The target is a phage-related protein from Sphingomonas: MAQFPTQPVLSRGESPSLFDRVLEDNTVKSDTEGGYEFRRPRFTRARRITFTTGFIALPHADYQTIMAFEAAHTRSLPFTYFDYLHGTFHQVRFDEVKTKYVGVGRNRMWDITIKMTEV

The starting binder is a nanobody, numbered sequentially along its chain: QVQLVESGGGLVQAGGSLRLSCAVSGRIDSDDYFGWFRQAPGKEREFVATINWEDGLTLYADSVKGRFTISRDTAKNMVFLQMNSLKIEDTALYYCAVYGPDEDDEGYSRYEPAYWGQGTQVTVSS

Modelled complex:
């Protein structure tokens, strides 16, 4: 299983200011007449983690590496992501990848925001 | 089963260096990851560094990059942490660990520390 690109494959690492993790809500939401809802656990297994991460002003070559990796893992193909704050490896799938060109002059650079969820 | 015994901790002045050792006994799989973690009093245990046994690939916490180096000696079954440019905030109990799958996970979607040593104390003074 492929691992999400890190240094030294990339020239720099993920931006810590963009890193976040959220545990899934294991409760099942059901709507009833009158808007009443109630919650119960959705699963009996461990709660999945959704990671948010990204890069600020990533050089174009590194951007191409990230976009190639995303293209190779579209539509729920899982990959390995390392949570460098907790020191743990996770099998995840991409939820969302947002890109924004932020180049200045001849410097082609990108902001990237990534969401991924454990499989 | 595996056993991990840390050594090399002690008192050191800020700016100084210290080398921690972890003696590994029992079964070692070639694709195992070994890591160093640390815990200061009243704080959660935090990741420091990890290394793959076979290929030597390393990963570090941002707070120690450029200052700490993890290494291993496959002939002697040892894992090391070279700590340079030590700071007061590096004061902690340092643990060696070996990774394993999360048993609660269908298809083993997590790989995290499974076996831990007893720890070795590092104290950095000003």
């Amino acid at each position: 299983m492929a691992q999400f690109p890190t240094q030294p494959v990339l020239s720099r690492g993920e931006s810590p200011s963009l890193f976040d993790r959220v545990l899934e809500d294991n409760t099942v939401k059901s709507d009833t007449e009158g808007g009443y809802e109630f919650r119960r656990p959705r699963f009996t297994r461990a709660r999945r983690i959704t990671f948010t991460t990204g890069f600020i002003a990533l050089p174009h070559a590194d951007y191409q590496t990230i976009m190639a990796f995303e293209a190779a893992h579209t539509r729920s193909l899982p990959f390995t992501y390392f949570d460098y704050l907790h020191g743990t490896f996770h099998q995840v799938r991409f939820d969302e990848v947002k890109t924004k060109y932020v180049g200045v002059g001849r410097n082609r650079m990108w902001d990237i925001t990534i969401k991924m969820t454990e499989v | 089963q595996v056993q991990l015994v840390e050594s090399g901790g002690g008192l050191v002045q800020a700016g100084g260096s210290l080398r921690l050792s972890c003696a590994v006994s029992g079964r070692i799989d070639s694709d195992d990851y070994f890591g160093w973690f640390r815990q200061a009093p009243g704080k959660e245990r935090e990741f420091v560094a990890t290394i793959n046994w076979e290929d030597g690939l390393t990963l570090y916490a941002d707070s120690v990059k450029g200052r700490f180096t993890i290494s291993r000696d496959t002939a002697k079954n040892m894992v090391f942490l070279q700590m340079n440019s030590l700071k007061i905030e590096d004061t902690a109990l340092y643990y060696c660990a070996v990774y394993g799958p999360d048993e609660d996970d269908e298809g083993y979607s997590r790989y995290e520390p499974a076996y831990w040593g007893q720890g070795t104390q590092v104290t950095v003074s000003s």

All structures and binding outcomes described here are computed predictions, not measurements.

Once p.Tyr33Trp/p.Leu57Asn is in the nanobody's sequence, affinity is predicted to be higher. In CDR1, Tyr33 rests against target Phe89, and the tryptophan keeps that contact with a broader ring. In CDR2, Leu57 has no lasting partner, while Asn57 just grazes target Gln3. Framework Phe47 gives up its contact with target His86. A larger aromatic surface against a phenylalanine is a plausible source of the gain, but the swaps arrive together and this mutant cannot separate them. Both are carried forward as the working design.

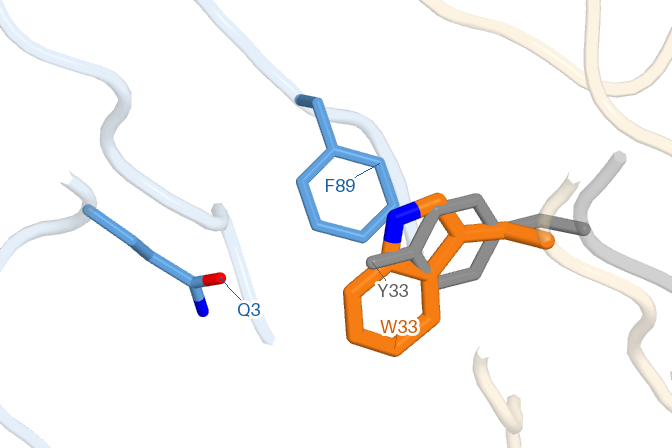
The p.Tyr33Trp swap beside target Gln3 and Phe89, with the old side chain in gray, the new one in orange and target residues in blue. Each close-up shows one of several predicted models, with close polar atoms joined by dashes; a bond that most other predictions lack is treated as absent in the text.

If p.Tyr99Lys/p.Ser109Val is engineered into CDR3, the target is expected to find the binder a far looser partner. In the working design, Tyr99 lies against target Gly87 and Phe89 and hydrogen-bonds to the glycine's backbone, while Ser109 touches and hydrogen-bonds to target Gln91. The mutant cannot be placed reliably on the target, so there are no new contacts to read. A flexible, charged lysine seems a poor substitute for a packed ring, though the valine may share the blame. Neither swap is kept.

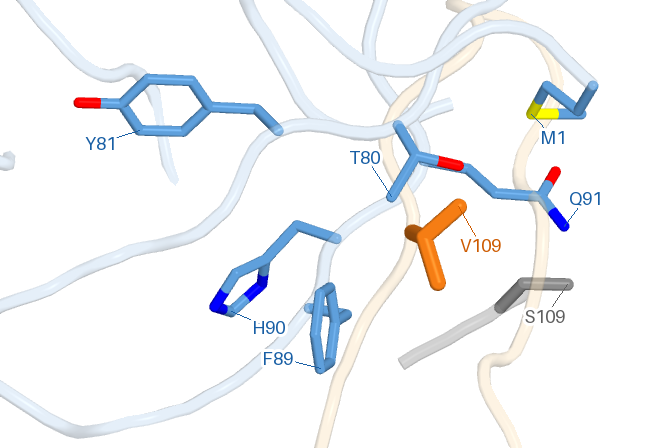
The p.Ser109Val swap, laid onto the working design's pose, with target Met1, Thr80, Tyr81, Phe89, His90 and Gln91.

Swapped into the working design, p.Thr58Tyr/p.Gly107Asp boosts predicted binding. Neither original residue holds a steady contact. Now Tyr58 in CDR2 lies against target Gln7 and Pro8, and its backbone hydrogen-bonds to that of Gln7, whereas Asp107 in CDR3 only brushes target Val119. Aromatic rings stack well on proline, so the tyrosine looks the likelier contributor, although it is not tested alone.

The surroundings adjust too. Binder Trp33, Phe47 and Asp62 pick up target Gln3, Tyr84 and Pro16, respectively, while binder Leu59, Lys65 and Tyr108 let go of target Phe89, Gln7 and Val119. Both swaps join the working design.

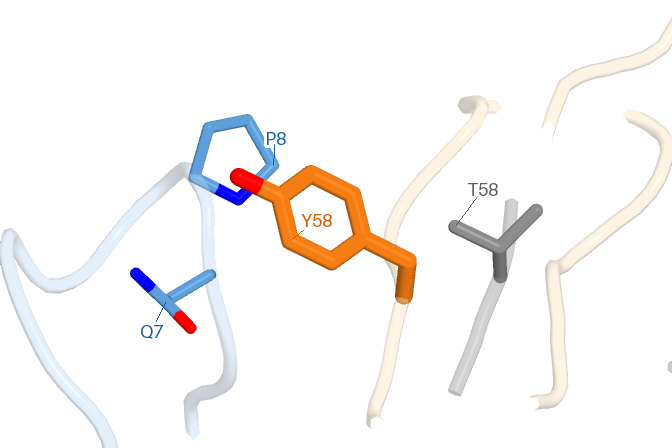
The p.Thr58Tyr swap with target Gln7 and Pro8.

With p.Tyr99Phe/p.Asp107Glu in the sequence, computed affinity is about unchanged. Like the tyrosine, Phe99 packs against target Phe82 and Phe89, but it lacks the hydroxyl and no longer bonds to or touches target Gly87. The longer Glu107 reaches a salt bridge with target Arg45, and binder Tyr108 meets target Ala46. This suggests that the ring at 99 matters more than its hydroxyl, unless the new contacts are masking a loss. The working design stays as it is.

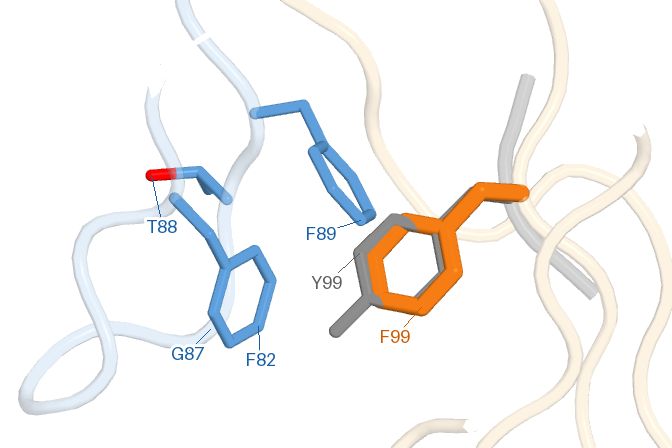
The p.Tyr99Phe swap with target Phe82, Gly87, Thr88 and Phe89.

If p.Tyr99Val alone is built into the binder, the prediction is a much looser partner for the target. No dependable binding arrangement emerges, and here a single swap is responsible. Valine is hydrophobic, but it is short and branched, and probably cannot span target Phe82 and Phe89 as an aromatic ring does. Greasiness alone appears insufficient at this position, and Tyr99 stays.

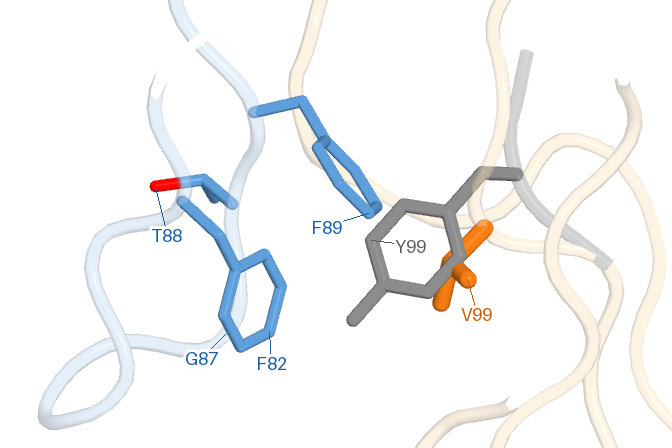
The p.Tyr99Val swap, superimposed on the working design's pose, with target Phe82, Gly87, Thr88 and Phe89.

Introduced into the working design, p.Trp33Phe/p.Leu59Arg severely impairs modelled binding. Phe33 holds on to target Phe89 but loses target Gln3. In CDR2, Leu59 sits against target Thr6 and Phe82; arginine keeps Phe82, leaves Thr6 and hydrogen-bonds to Gln3. Although binder Arg110 gains target Ile49, Tyr58 loses both its backbone bond and its packing on target Gln7 and Pro8. A long, charged residue at 59 may unsettle its neighbor, though the smaller ring at 33 could also contribute. The mutant is set aside.

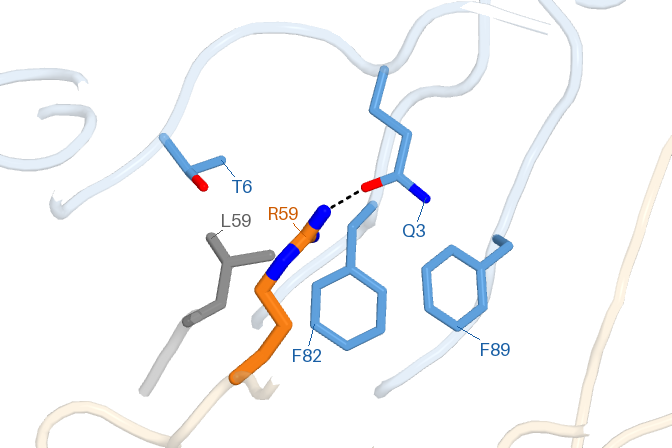
The p.Leu59Arg swap with target Gln3, Thr6, Phe82 and Phe89.

Once p.Tyr58Trp/p.Tyr99Asn is in place, affinity is expected to be far lower. The mutant finds no trustworthy position on the target, so we cannot tell whether tryptophan could take over the contacts with target Gln7 and Pro8. Asparagine can form hydrogen bonds but offers no ring to target Phe82 and Phe89. Given the valine result, that loss could be explanation enough. Both tyrosines remain.

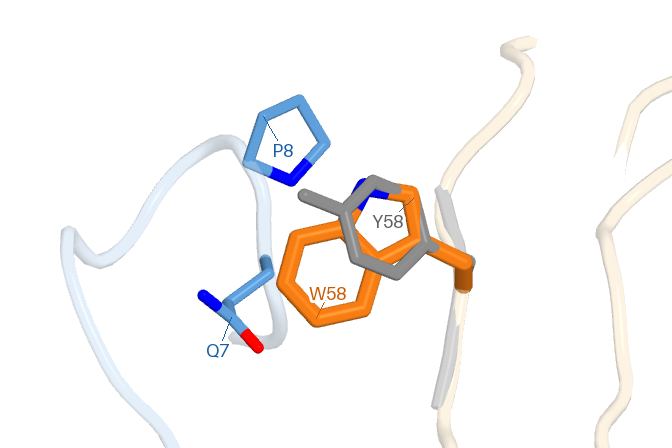
The p.Tyr58Trp swap, laid onto the working design's pose, with target Gln7 and Pro8.

If p.Ser109Arg is engineered into CDR3, the target is predicted to find an essentially unchanged partner. Ser109 bonds to target Gln91 backbone to backbone, and arginine preserves that link. It also hydrogen-bonds to the backbone of target Ala46 and leans on target Val119, but brings its positive charge near target Arg45. Repulsion may cancel the gains, a reminder that extra contacts need not add up to a better design. Ser109 is retained.

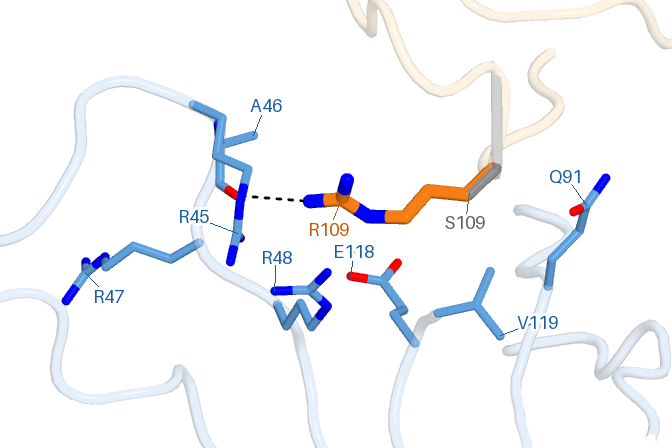
The p.Ser109Arg swap with target Arg45, Ala46, Arg47, Arg48, Gln91, Glu118 and Val119.

Swapped into CDR2 of the working design, p.Thr50Asp/p.Leu59Met weakens predicted binding. Thr50 and Leu59 both touch target Phe82, but the mutant docks differently: Asp50 forms a salt bridge with target Arg12, and Met59 lies against target Ser11, Arg12 and Pro59. A carboxylate is costly to bury beside a phenylalanine, which may favor the shift, though neither swap is isolated. The new salt bridge replaces existing packing, and the mutant is not kept.

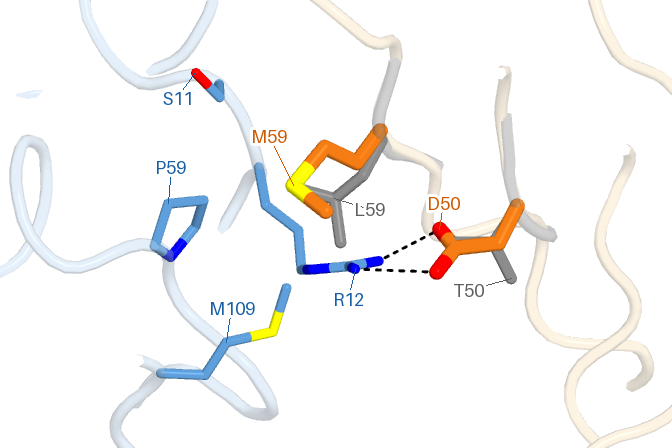
The p.Thr50Asp/p.Leu59Met swaps, with the old binder laid onto the new pose, beside target Ser11, Arg12, Pro59 and Met109.

Once the binder carries p.Trp33Tyr/p.Leu59Ala, computed affinity is much lower. Tyr33 still meets target Phe89 and trades packing on target Gln3 for a hydrogen bond. Ala59 touches target Phe82 but not Thr6, and binder Tyr58 again loses its backbone bond to target Gln7. Alanine may be too small to support this stretch of the target, although the return to tyrosine at 33 may cost something too. Both swaps are dropped.

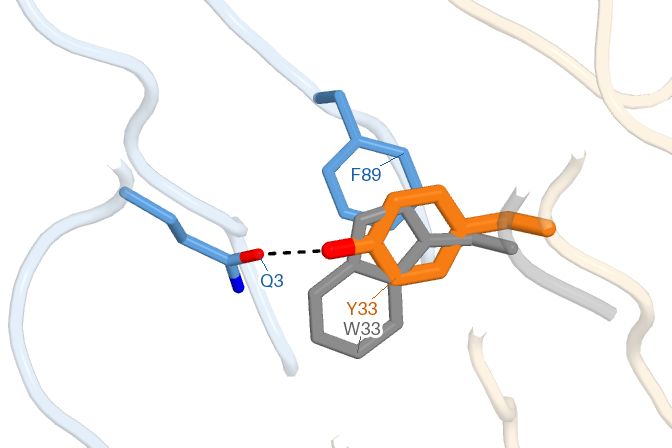
The p.Trp33Tyr swap with target Gln3 and Phe89.

If p.Asn57Leu restores the starting residue in CDR2, the target is expected to hold the binder about as tightly as before. Asn57 only skims the target from Thr6 to Val9. Leucine settles against target Gln3 and Thr6, and the backbone of binder Tyr58 gains a hydrogen bond to Thr6, yet these contacts bring no evident benefit. The indifference of position 57 points to Trp33 as the likelier source of the first mutant's gain. Asn57 stays.

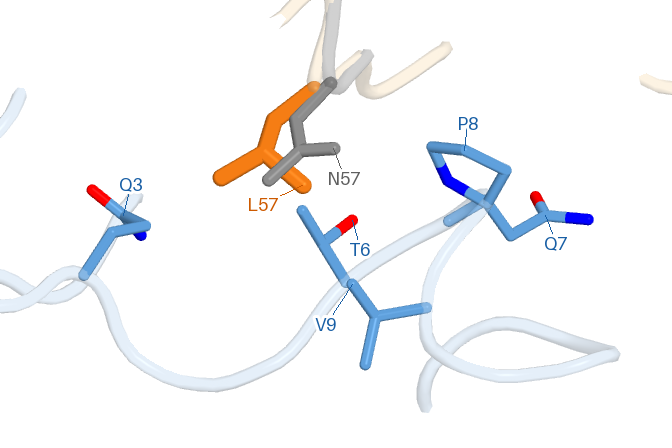
The p.Asn57Leu swap with target Gln3, Thr6, Gln7, Pro8 and Val9.

Placed in the working design, p.Leu59Gln sharply reduces predicted binding. Glutamine still reaches target Phe82 but loses target Thr6. It is close to leucine in size, so polarity is the likely problem: an amide here would shed water without finding a hydrogen-bond partner on the target. The swap is discarded.

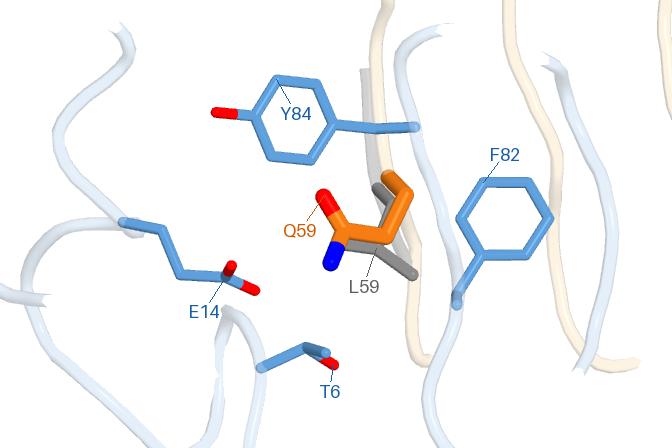
The p.Leu59Gln swap with target Thr6, Glu14, Phe82 and Tyr84.

Once p.Leu59Val is in the sequence, modelled affinity is higher. Valine touches target Thr6 and Phe82 just as leucine does, so the contacts alone do not explain the gain. Perhaps a compact, beta-branched side chain fills the same nonpolar space while giving up less freedom of movement. Val59 enters the working design.

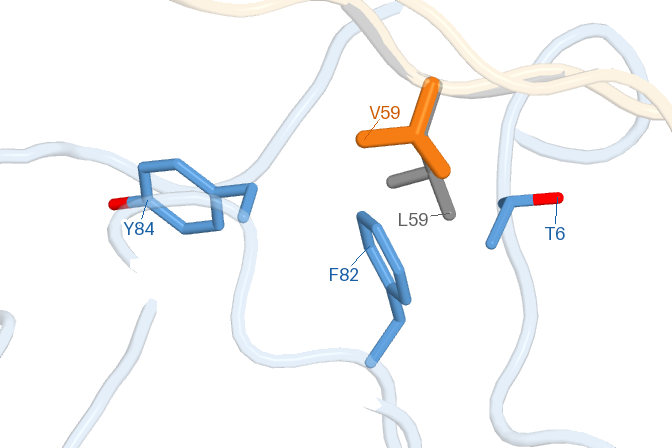
The p.Leu59Val swap with target Thr6, Phe82 and Tyr84.

If p.Asp55Asn is engineered into CDR2, the binder is predicted to be much the same partner for the target. Neither residue makes lasting contact, so removing the charge probably matters little to the interface. Binder Asn57 comes to rest on target Pro8, without clear effect. The working design keeps Asp55.

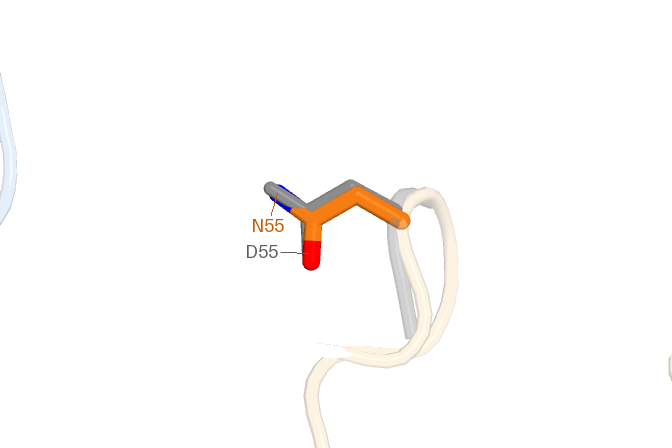
The p.Asp55Asn swap, with no target residue near enough to be drawn.

Swapped into the working design, p.Val59Thr/p.Tyr99Val greatly impairs computed binding. Val59 and Tyr99 normally share target Phe82, and with both replaced no credible complex emerges. Threonine resembles valine in shape but adds a hydroxyl. Its own effect cannot be read here, because valine at 99 is already very damaging by itself. Neither swap is adopted.

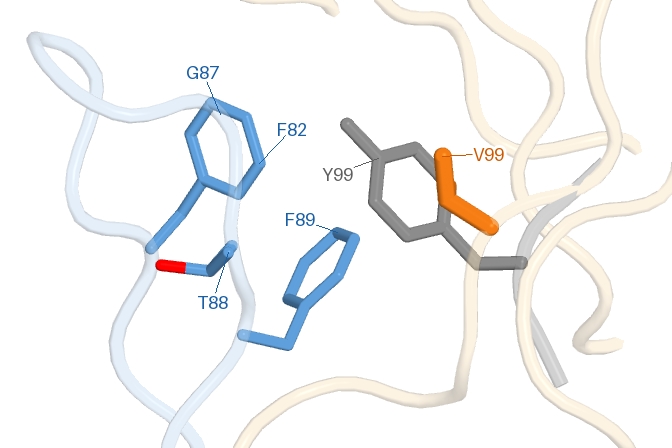
The p.Tyr99Val swap, overlaid on the working design's pose, with target Phe82, Gly87, Thr88 and Phe89.

The best design overall carries p.Tyr33Trp/p.Leu57Asn/p.Thr58Tyr/p.Leu59Val/p.Gly107Asp. It is predicted to bind far better than the starting nanobody, and its interface is modelled with confidence.

Its sequence is: QVQLVESGGGLVQAGGSLRLSCAVSGRIDSDDWFGWFRQAPGKEREFVATINWEDGNYVYADSVKGRFTISRDTAKNMVFLQMNSLKIEDTALYYCAVYGPDEDDEDYSRYEPAYWGQGTQVTVSS

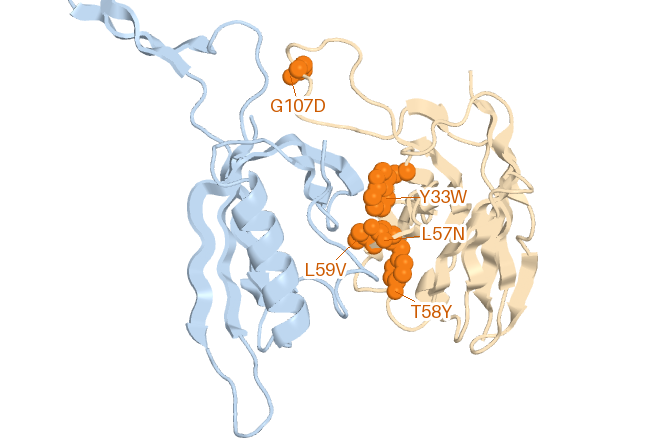
The whole final complex, with the target in pale blue, the binder in pale orange and side chains that differ from the start as orange spheres.

For this target, the predictions favor a binder that covers the strand residues Phe82 and Phe89 with aromatic and other uncharged side chains. Binder position 99 spans both and calls for a ring, either tyrosine or apparently phenylalanine. Binder Trp33 adds to the cover on Phe89, as Phe47 and Thr50 do on Phe82. Position 59 does best with a branched, nonpolar residue touching target Thr6 and Phe82, with valine ahead of leucine. Beside it, Tyr58 holds the target loop at Gln7 and Pro8 through packing and a backbone bond.

The favored design also pairs the backbones of binder Ser109 and Tyr111 with target Gln91 and Phe89, and sets binder Arg110 against target Glu118, although positions 110 and 111 are never varied. Binder positions 55, 57, 107 and 109 appear more forgiving. The predictions argue against removing the ring at 99 or putting a polar residue such as glutamine at 59. Less certainly, because those swaps come paired with others, they also discourage a tiny or charged residue at 59, a smaller ring at 33 and a negative charge at 50.